# Side-chain swaps in a minibinder against a Bdelloidea NR LBD domain-containing protein

The target is an NR LBD domain-containing protein from Bdelloidea.

Target sequence: MSTSTNLIANQAVCHMTIPPPSVLDQTSGVLHSNLTSSERNLISNIIHAFDTFSPISETRHTIEIINTSASSLHFDLSRSLQMISSFLKSIRSFISSTPDFKILTTSEQWSLFQRNMLGLLSIGGMYFMRESGIFDKPENEMAIIPLYGNEVVEQVKTISAQFNCDPTLIKLVLVALAFSSNCYTKQTRRNIDKDSLLLGTFRLFGSQNVYVELIWKYLIHRYTYDESVRHFSTFIQRLLDALKLSIEIYENNPIFQTFIDDNAEQIEQSSTTDDKTIVPLWGKK

Starting binder: MPDPLPELGFKILYIIAKDGEPLIDEAKELWELLFEEDDDVDEKTDVIMPKFVKKLKEENPDDDDDDDEKLLREMEEEIKEIKRRL

Predicted complex (target, then binder):
């Protein structure tokens, strides 16, 4: 609905909303949180892991090739599914590389990823779509229209408009979301060692709390308090929008539903493949 | 001592992990209240918060009713403190 102001104005707002420290802010200098050396390293490791598994360069190249080929190549449903599959594989590899994920049993890892797959694909997928150039030109939207249809693609475009404003924020949030939903369904509790999640504090809750606190300290370090409030507020709204849309797509699109369900089964089987031998990037120095 | 915004934000993030989305609209409305210049924040909070707490309790029915009232008061105080800082 909103015009081009969502993307360009938001980019300008991100640059223009980082004012120089005011005299008042400097006199209240304790309002800016200092990240510890350990926290800065964690953020750097998250960014590095995300970028290592990112599908963005390959996806952008594929779109360019198809758009320059006049006669023989075109986007279709199969290519849309392959693209979304590469996004999911990238997100899975990224999350699987985290130390907090690796301390879970195989059954817990499977359950956590299956339950968060739709949400992670929603957020990470929309980010990848935007960074891969799908919304740069109307013709590029054909990369996903065969799967989703025009109406859903327009909603994705609108919701995702600010996801690339702070790429570090999206990467941190994906880790936090990876540990979020496992805590609240009876099926999930059966699949996870409940003895390690005492007193309503899941080990997964504890891990999510660490990343949520890290996100907040990152924002306070990067921006003023008021800017951090605006960034966090807007981001929560967009996350809720993305999740609501993704649930609606899953419920109403049999092809997408089958894709998600098949990938959940494939992830379970792949727990015995060479992909499990991928060295965690978190401990890399 | 914890900053009220991440405390409330964590409660909101918790909602996005649930099956179905009956709370998403209430959560969005509650979150929008933080940044409105409207004088009606307290009245709107009094309408939204019981719905939010009720639905959280439905997802976790073993919780005590007194805990719901404490949660509601904590969220209302967090909203007021956030609004005061803005």
């Amino acid at each position: 609905m909103s015009t081009s102001t969502n993307l360009i104005a938001n980019q300008a707002v991100c640059h223009m909303t980082i004012p120089p420290p005011s005299v008042l802010d400097q006199t209240s200098g304790v309002l800016h949180s200092n990240l510890t050396s350990s926290e800065r390293n964690l953020i750097s490791n998250i960014i590095h892991a995300f970028d290592t598994f990112s599908p963005i360069s390959e996806t952008r190249h594929t779109i360019e090739i198809i758009n320059t080929s006049a006669s023989s190549l075109h986007f279709d449903l199969s290519r849309s599914l392959q693209m979304i599959s590469s996004f999911l594989k990238s997100i899975r590899s990224f999350i699987s590389s985290t130390p907090d994920f690796k301390i879970l049993t195989t059954s817990e890892q499977w359950s956590l990823f299956q339950r968060n797959m739709l949400g992670l694909l929603s957020i990470g997928g929309m980010y990848f779509m935007r960074e891969s150039g799908i919304f740069d030109k109307p013709e590029n939207e054909m990369a996903i229209i065969p799967l989703y249809g025009n109406e859903v693609v327009e909603q994705v475009k609108t919701i995702s408009a600010q996801f690339n404003c702070d790429p570090t924020l999206i990467k941190l949030v994906l880790v936090a979301l990876a540990f979020s939903s496992n805590c609240y369904t009876k099926q999930t509790r059966r699949n996870i060692d409940k003895d390690s999640l005492l007193l309503g504090t899941f080990r997964l809750f504890g891990s999510q709390n660490v990343y949520v606190e890290l996100i907040w300290k990152y924002l306070i370090h990067r921006y003023t308090y008021d800017e951090s409030v605006r960034h966090f507020s807007t981001f929560i709204q967009r996350l809720l929008d993305a999740l609501k849309l993704s649930i609606e797509i899953y419920e109403n699109n049999p092809i997408f539903q089958t894709f998600i369900d098949d990938n959940a089964e494939q992830i379970e089987q792949s727990s015995t493949t060479d992909d499990k031998t991928i060295v965690p990037l978190w401990g890399k120095k | 001592m914890p900053d009220p915004l991440p405390e409330l934000g964590f409660k909101i993030l918790y909602i996005i992990a649930k099956d179905g989305e009956p709370l998403i609209d209430e959560a969005k409305e509650l979150w929008e209240l933080l940044f409105e210049e409207d004088d009606d924040v307290d009245e709107k909070t009094d309408v939204i918060m019981p719905k939010f707490v009720k639905k959280l309790k439905e997802e976790n029915p073993d919780d005590d009713d007194d805990d719901d009232e404490k949660l509601l008061r904590e969220m209302e105080e967090e909203i007021k403190e956030i609004k005061r800082r803005l």

All structures and effects described here come from computation, and none has been measured experimentally.

## Asp3Ser

Binder Asp3, in the loop before helix 1, rests against target Trp216. With Asp3Ser, binding is expected to decrease sharply relative to the parent, the best design so far. The variant cannot be placed reliably on the target, so its contacts are unknown. Serine may lack the reach or charge that suits this site, and the starting design remains the parent.

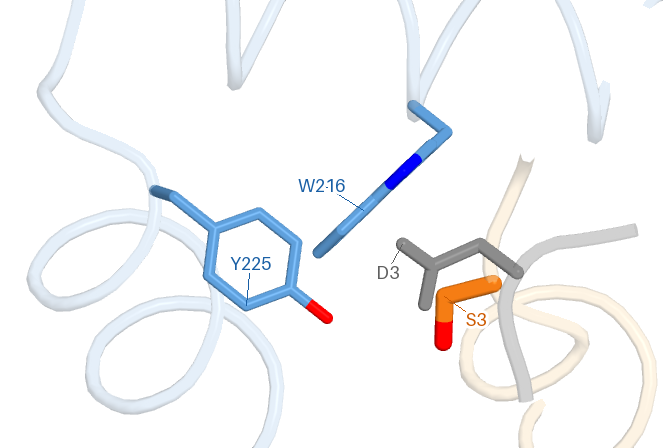
Asp3Ser, with the old side chain in gray, the new one in orange, and target Trp216 and Tyr225 in blue. Throughout, dashed lines are the polar contacts of just the one model drawn; the text goes by what most predictions agree on, which may be fewer bonds.

## Arg85Gln

Arg85, in binder helix 4, hydrogen-bonds to target Tyr225. Once Arg85Gln is made, the predicted interaction is preserved at about the parent's level. Glutamine keeps the hydrogen bond, suggesting that the positive charge is dispensable. The binder also moves, separating its Glu21 from the like-charged target Glu248 without evident benefit. The swap is not kept.

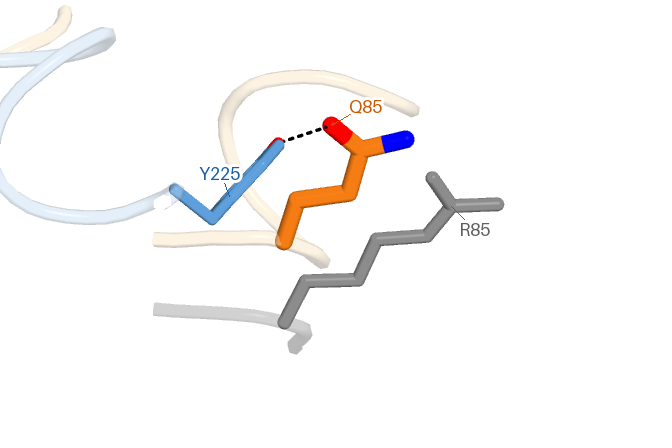
Arg85Gln beside target Tyr225.

## Lys18Ala

Binder Lys18 lies in the loop after helix 1 and has no consistent contact with the target. With Lys18Ala, the modelled hold on the target tightens. The binder settles differently, and alanine just grazes target Asn182 and Lys186. Removing a long, positive side chain near Lys186 may ease repulsion or crowding, although such faint contacts cannot establish this. The variant becomes the parent.

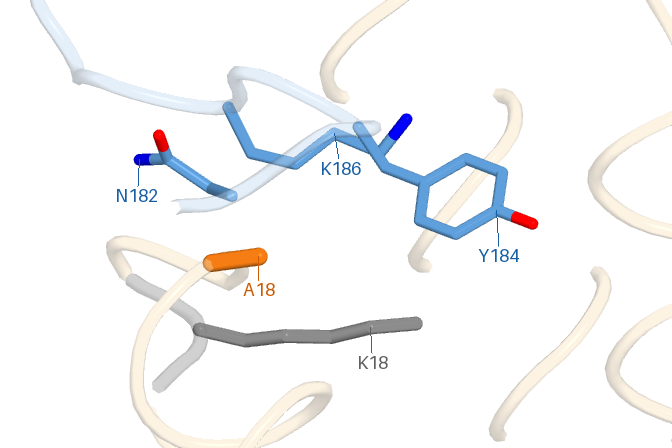
Lys18Ala with target Asn182, Tyr184 and Lys186.

## Trp31Val

Trp31, in binder helix 2, lies across target Phe232, Ser233, Ile236 and Gln237 and hydrogen-bonds to the Ser233 backbone. The prediction for Trp31Val is that binding is down. Valine reaches only Ser233 and Gln237, and in the altered fit binder Phe10 leaves target Ala176 and Ile215. A small aliphatic group probably cannot replace the indole's broad surface and hydrogen bond, so Trp31 stays.

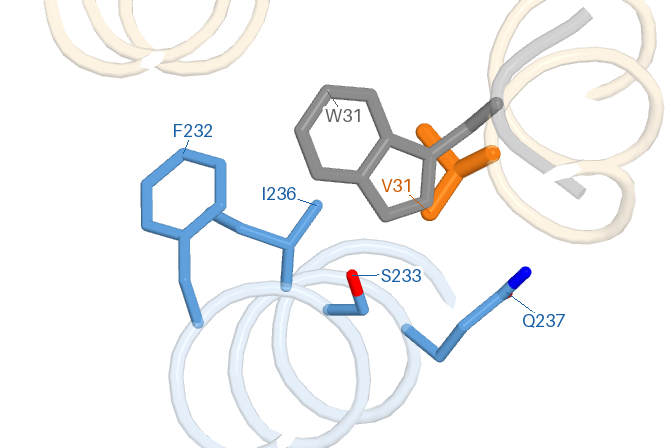
Trp31Val with target Phe232, Ser233, Ile236 and Gln237.

## Tyr14Asn in the Lys18Ala parent

Tyr14, in binder helix 1, touches target Ser180 and Asn182. For the Tyr14Asn variant, binding is expected to stay roughly level with the parent. Asparagine sits against Ser180 and hydrogen-bonds to both it and target Gln208. These polar contacts may offset the loss of the ring, but the swap is not carried forward.

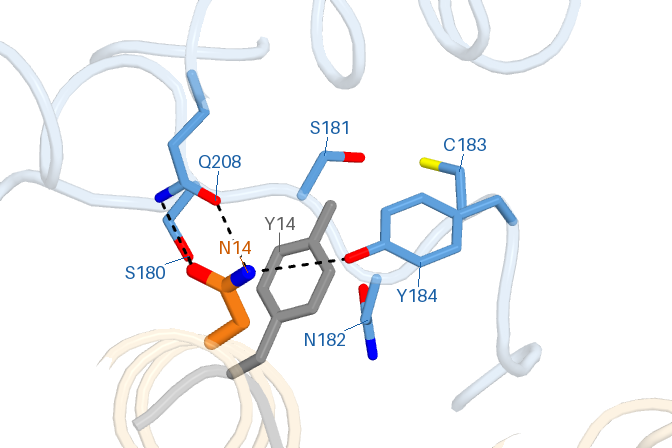
Tyr14Asn among target residues including Ser180, Asn182 and Gln208.

## Phe35Met

Binder Phe35, in helix 2, leans on target Val229 and Ser233. Once Phe35Met is made, the computed interaction is severely undermined. Methionine retains only Ser233, and new contacts elsewhere, including binder Ala17 with target Trp282, do not compensate. The site seems to prefer a rigid aromatic ring to a flexible chain, and the parent keeps Phe35.

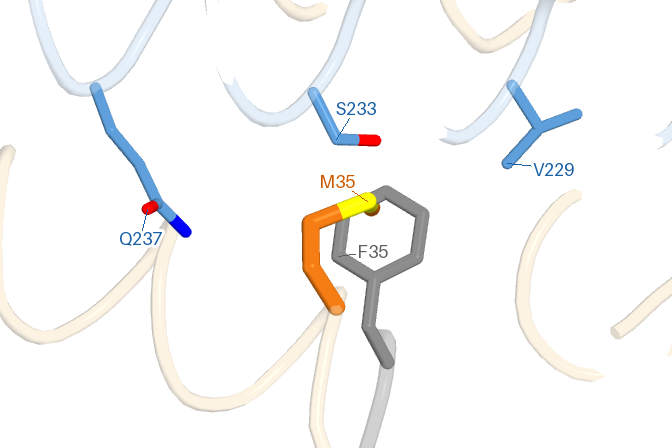
Phe35Met with target Val229, Ser233 and Gln237.

## Lys28Gln

Lys28, in binder helix 2, lies against target Leu240 and forms a salt bridge with target Asp241. With Lys28Gln, the binder's predicted grip tightens. Glutamine keeps the Leu240 contact and hydrogen-bonds to Asp241, while the repositioned binder loses contacts from its Ile12 and Leu13. A neutral amide may be cheaper to bury beside leucine than a charge, though the contacts alone do not explain the gain. Lys18Ala/Lys28Gln becomes the parent.

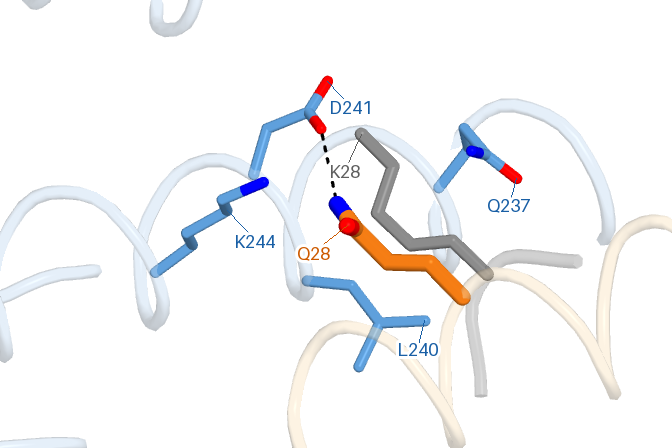
Lys28Gln with target Gln237, Leu240, Asp241 and Lys244.

## Asp3Glu

In this parent, binder Asp3 both touches and hydrogen-bonds to target Trp216. For Asp3Glu, predicted binding is down steeply. Glutamate finds no lasting partner on the target despite carrying the same charge. Together with the serine result, this suggests a need for a carboxylate at aspartate's particular reach. Asp3 is retained.

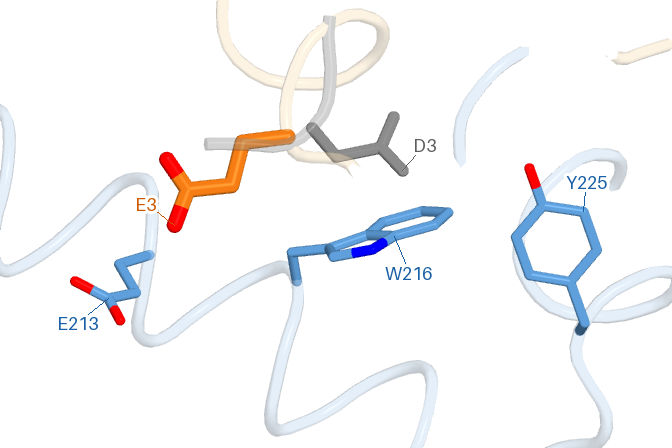
Asp3Glu with target Glu213, Trp216 and Tyr225.

## Tyr14Asn in the Lys18Ala/Lys28Gln parent

Binder Tyr14 now rests on target Ser181. With Tyr14Asn in this background, binding is expected to decrease. Asparagine again hydrogen-bonds to target Ser180 and Gln208 and also touches Tyr184, while binder Pro22 parts from target Ile247. The same swap was neutral earlier, so its cost may depend on how the parent sits on the target. The parent is unchanged.

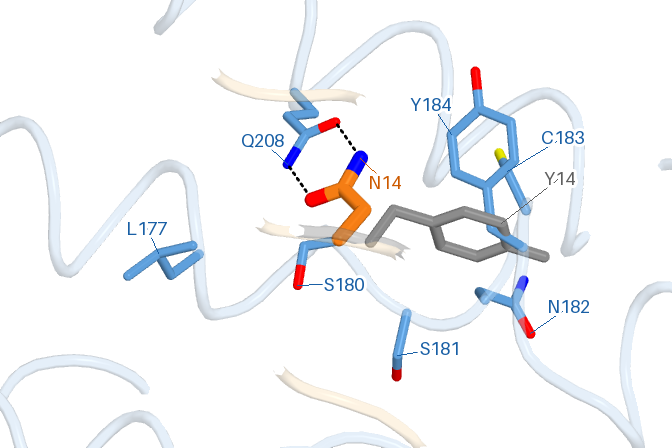
Tyr14Asn among target residues including Ser180, Ser181, Tyr184 and Gln208.

## Lys51Glu

Lys51, in binder helix 3, does not consistently engage the target. Once Lys51Glu is made, the modelled interaction is greatly weakened. Glutamate makes no regular contact either, but the binder moves, its Tyr14 and Pro22 losing contacts as its Ile12 and Leu13 gain others. Charge reversal may disturb the binder's own electrostatics, though the interface offers no direct explanation. The swap is dropped.

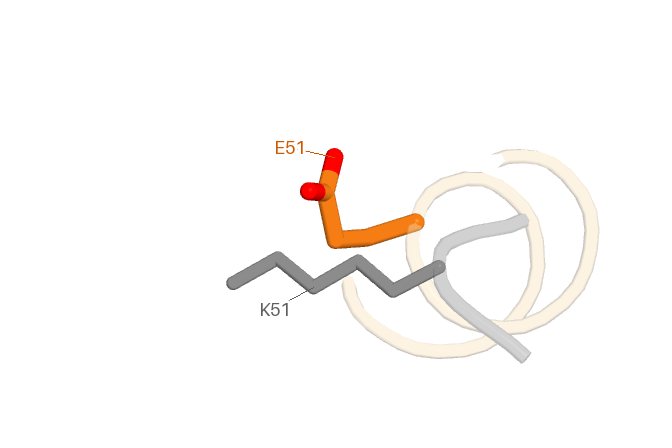
Lys51Glu, with the old binder overlaid on the new pose and no target residue near enough to draw.

## Leu5Val

Leu5, in binder helix 1, nestles among target Trp216, Val229 and Phe232. With Leu5Val, the predicted hold loosens markedly. Valine keeps the aromatic neighbors but misses Val229. Binder Pro6 also loses target Phe232, and binder Phe10 loses target Ala176 and Ile215. Leucine's extra length probably helps seat this stretch of helix on the hydrophobic surface, and Leu5 stays.

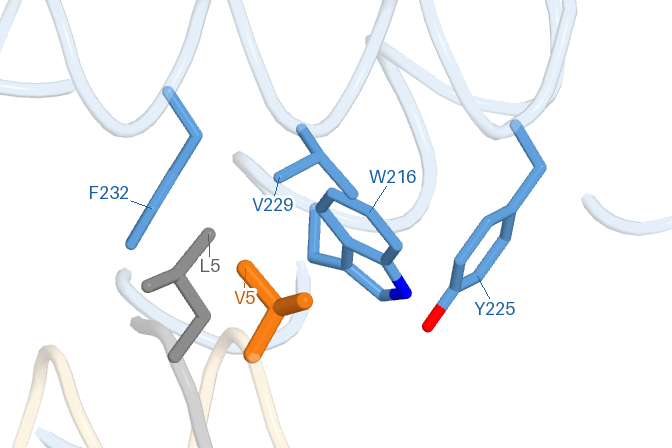
Leu5Val with target Trp216, Tyr225, Val229 and Phe232.

## Leu71Ala

Binder Leu71, in helix 4, has no persistent partner on the target. The prediction for Leu71Ala is that binding is far down. Alanine likewise stays out of the interface, while binder Leu13 gains target Leu239 and Leu240 and binder Pro22 loses target Ile247. These changes hardly account for the drop, which may reflect poorer packing within the binder. Leu71 is kept.

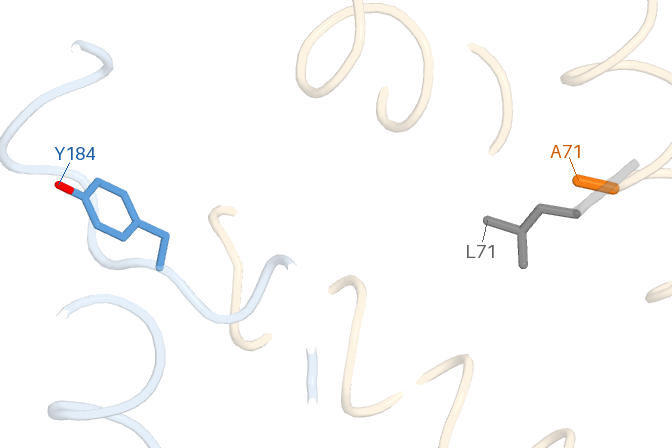
Leu71Ala with target Tyr184.

## Tyr14Asp

Tyr14Asp replaces the binder ring that meets target Ser181 with a short acidic group. Binding is expected to fall far below that of the parent. Aspartate hydrogen-bonds to target Ser180 and Gln208, as asparagine does, and binder Pro22 again leaves target Ile247. The larger loss may reflect the cost of partly burying a charge in addition to removing the ring. Tyr14 remains.

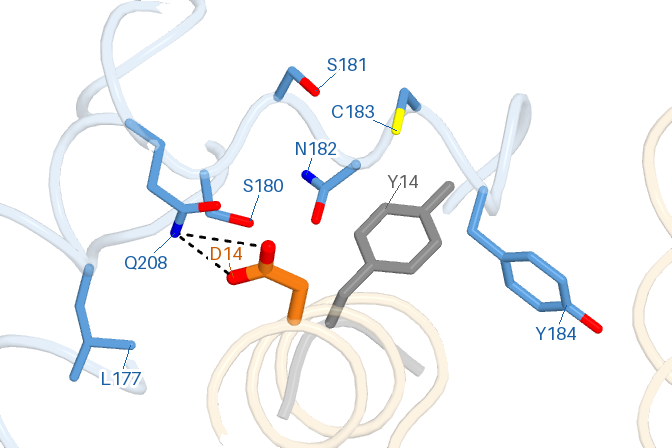
Tyr14Asp among target residues including Leu177, Ser180, Ser181 and Gln208.

## Phe35Arg

Binder Phe35 contacts target Ser233 in the current parent. Once Phe35Arg is made, the predicted interaction is badly undermined. No trustworthy arrangement of the complex emerges, so arginine's contacts cannot be assigned. Like methionine, it lacks an aromatic ring, and its charge probably suits the neighborhood of target Val229 poorly. The swap is discarded.

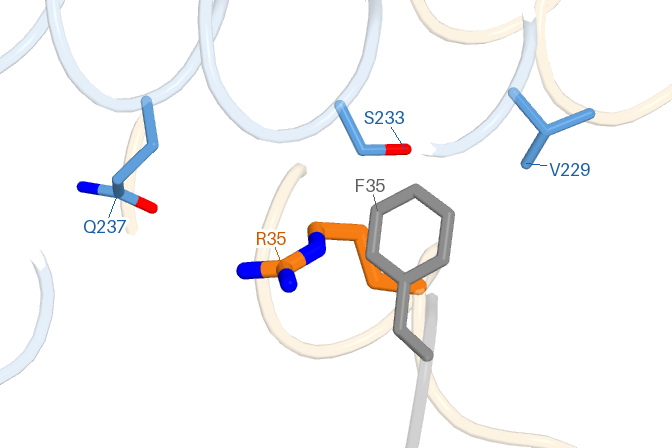
Phe35Arg with target Val229, Ser233 and Gln237.

## Lys18Ala/Lys28Gln and the target's preferences

The best design is Lys18Ala/Lys28Gln. Its interface is modelled with confidence, and it is predicted to bind far better than the starting binder.

Final binder: MPDPLPELGFKILYIIAADGEPLIDEAQELWELLFEEDDDVDEKTDVIMPKFVKKLKEENPDDDDDDDEKLLREMEEEIKEIKRRL

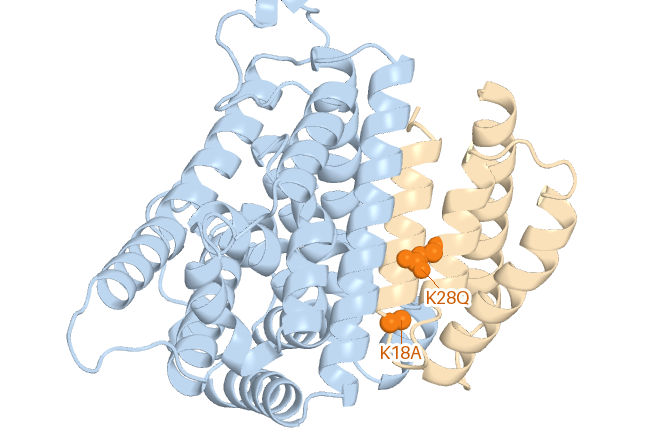
The whole final complex, with the target in pale blue, the binder in pale orange, and the Lys18Ala/Lys28Gln side chains as orange spheres.

The predictions favor a binder that covers the target's hydrophobic helical surface around Trp216, Val229, Phe232 and Ile236. Near the binder's N terminus, this means aspartate at position 3 to bond with Trp216 and a hydrophobic side chain of leucine's reach at position 5. In helix 2, it means large aromatics: tryptophan at 31 and phenylalanine at 35. Binder Pro6 and Phe10 extend the nonpolar contact, and binder Asp25 forms a salt bridge with target Lys244, although no swap tests these positions.

The predictions also prefer a small alanine at binder position 18 and a neutral, hydrogen-bonding glutamine at 28 over the original lysines. With both in place, tyrosine suits position 14 better than asparagine or aspartate, despite their added hydrogen bonds. The computed outcomes argue against shrinking Leu5 or Trp31, altering the reach of Asp3, or putting a flexible chain at 35. They also disfavor reversing the charge of binder Lys51 or truncating binder Leu71, even though neither consistently touches the target.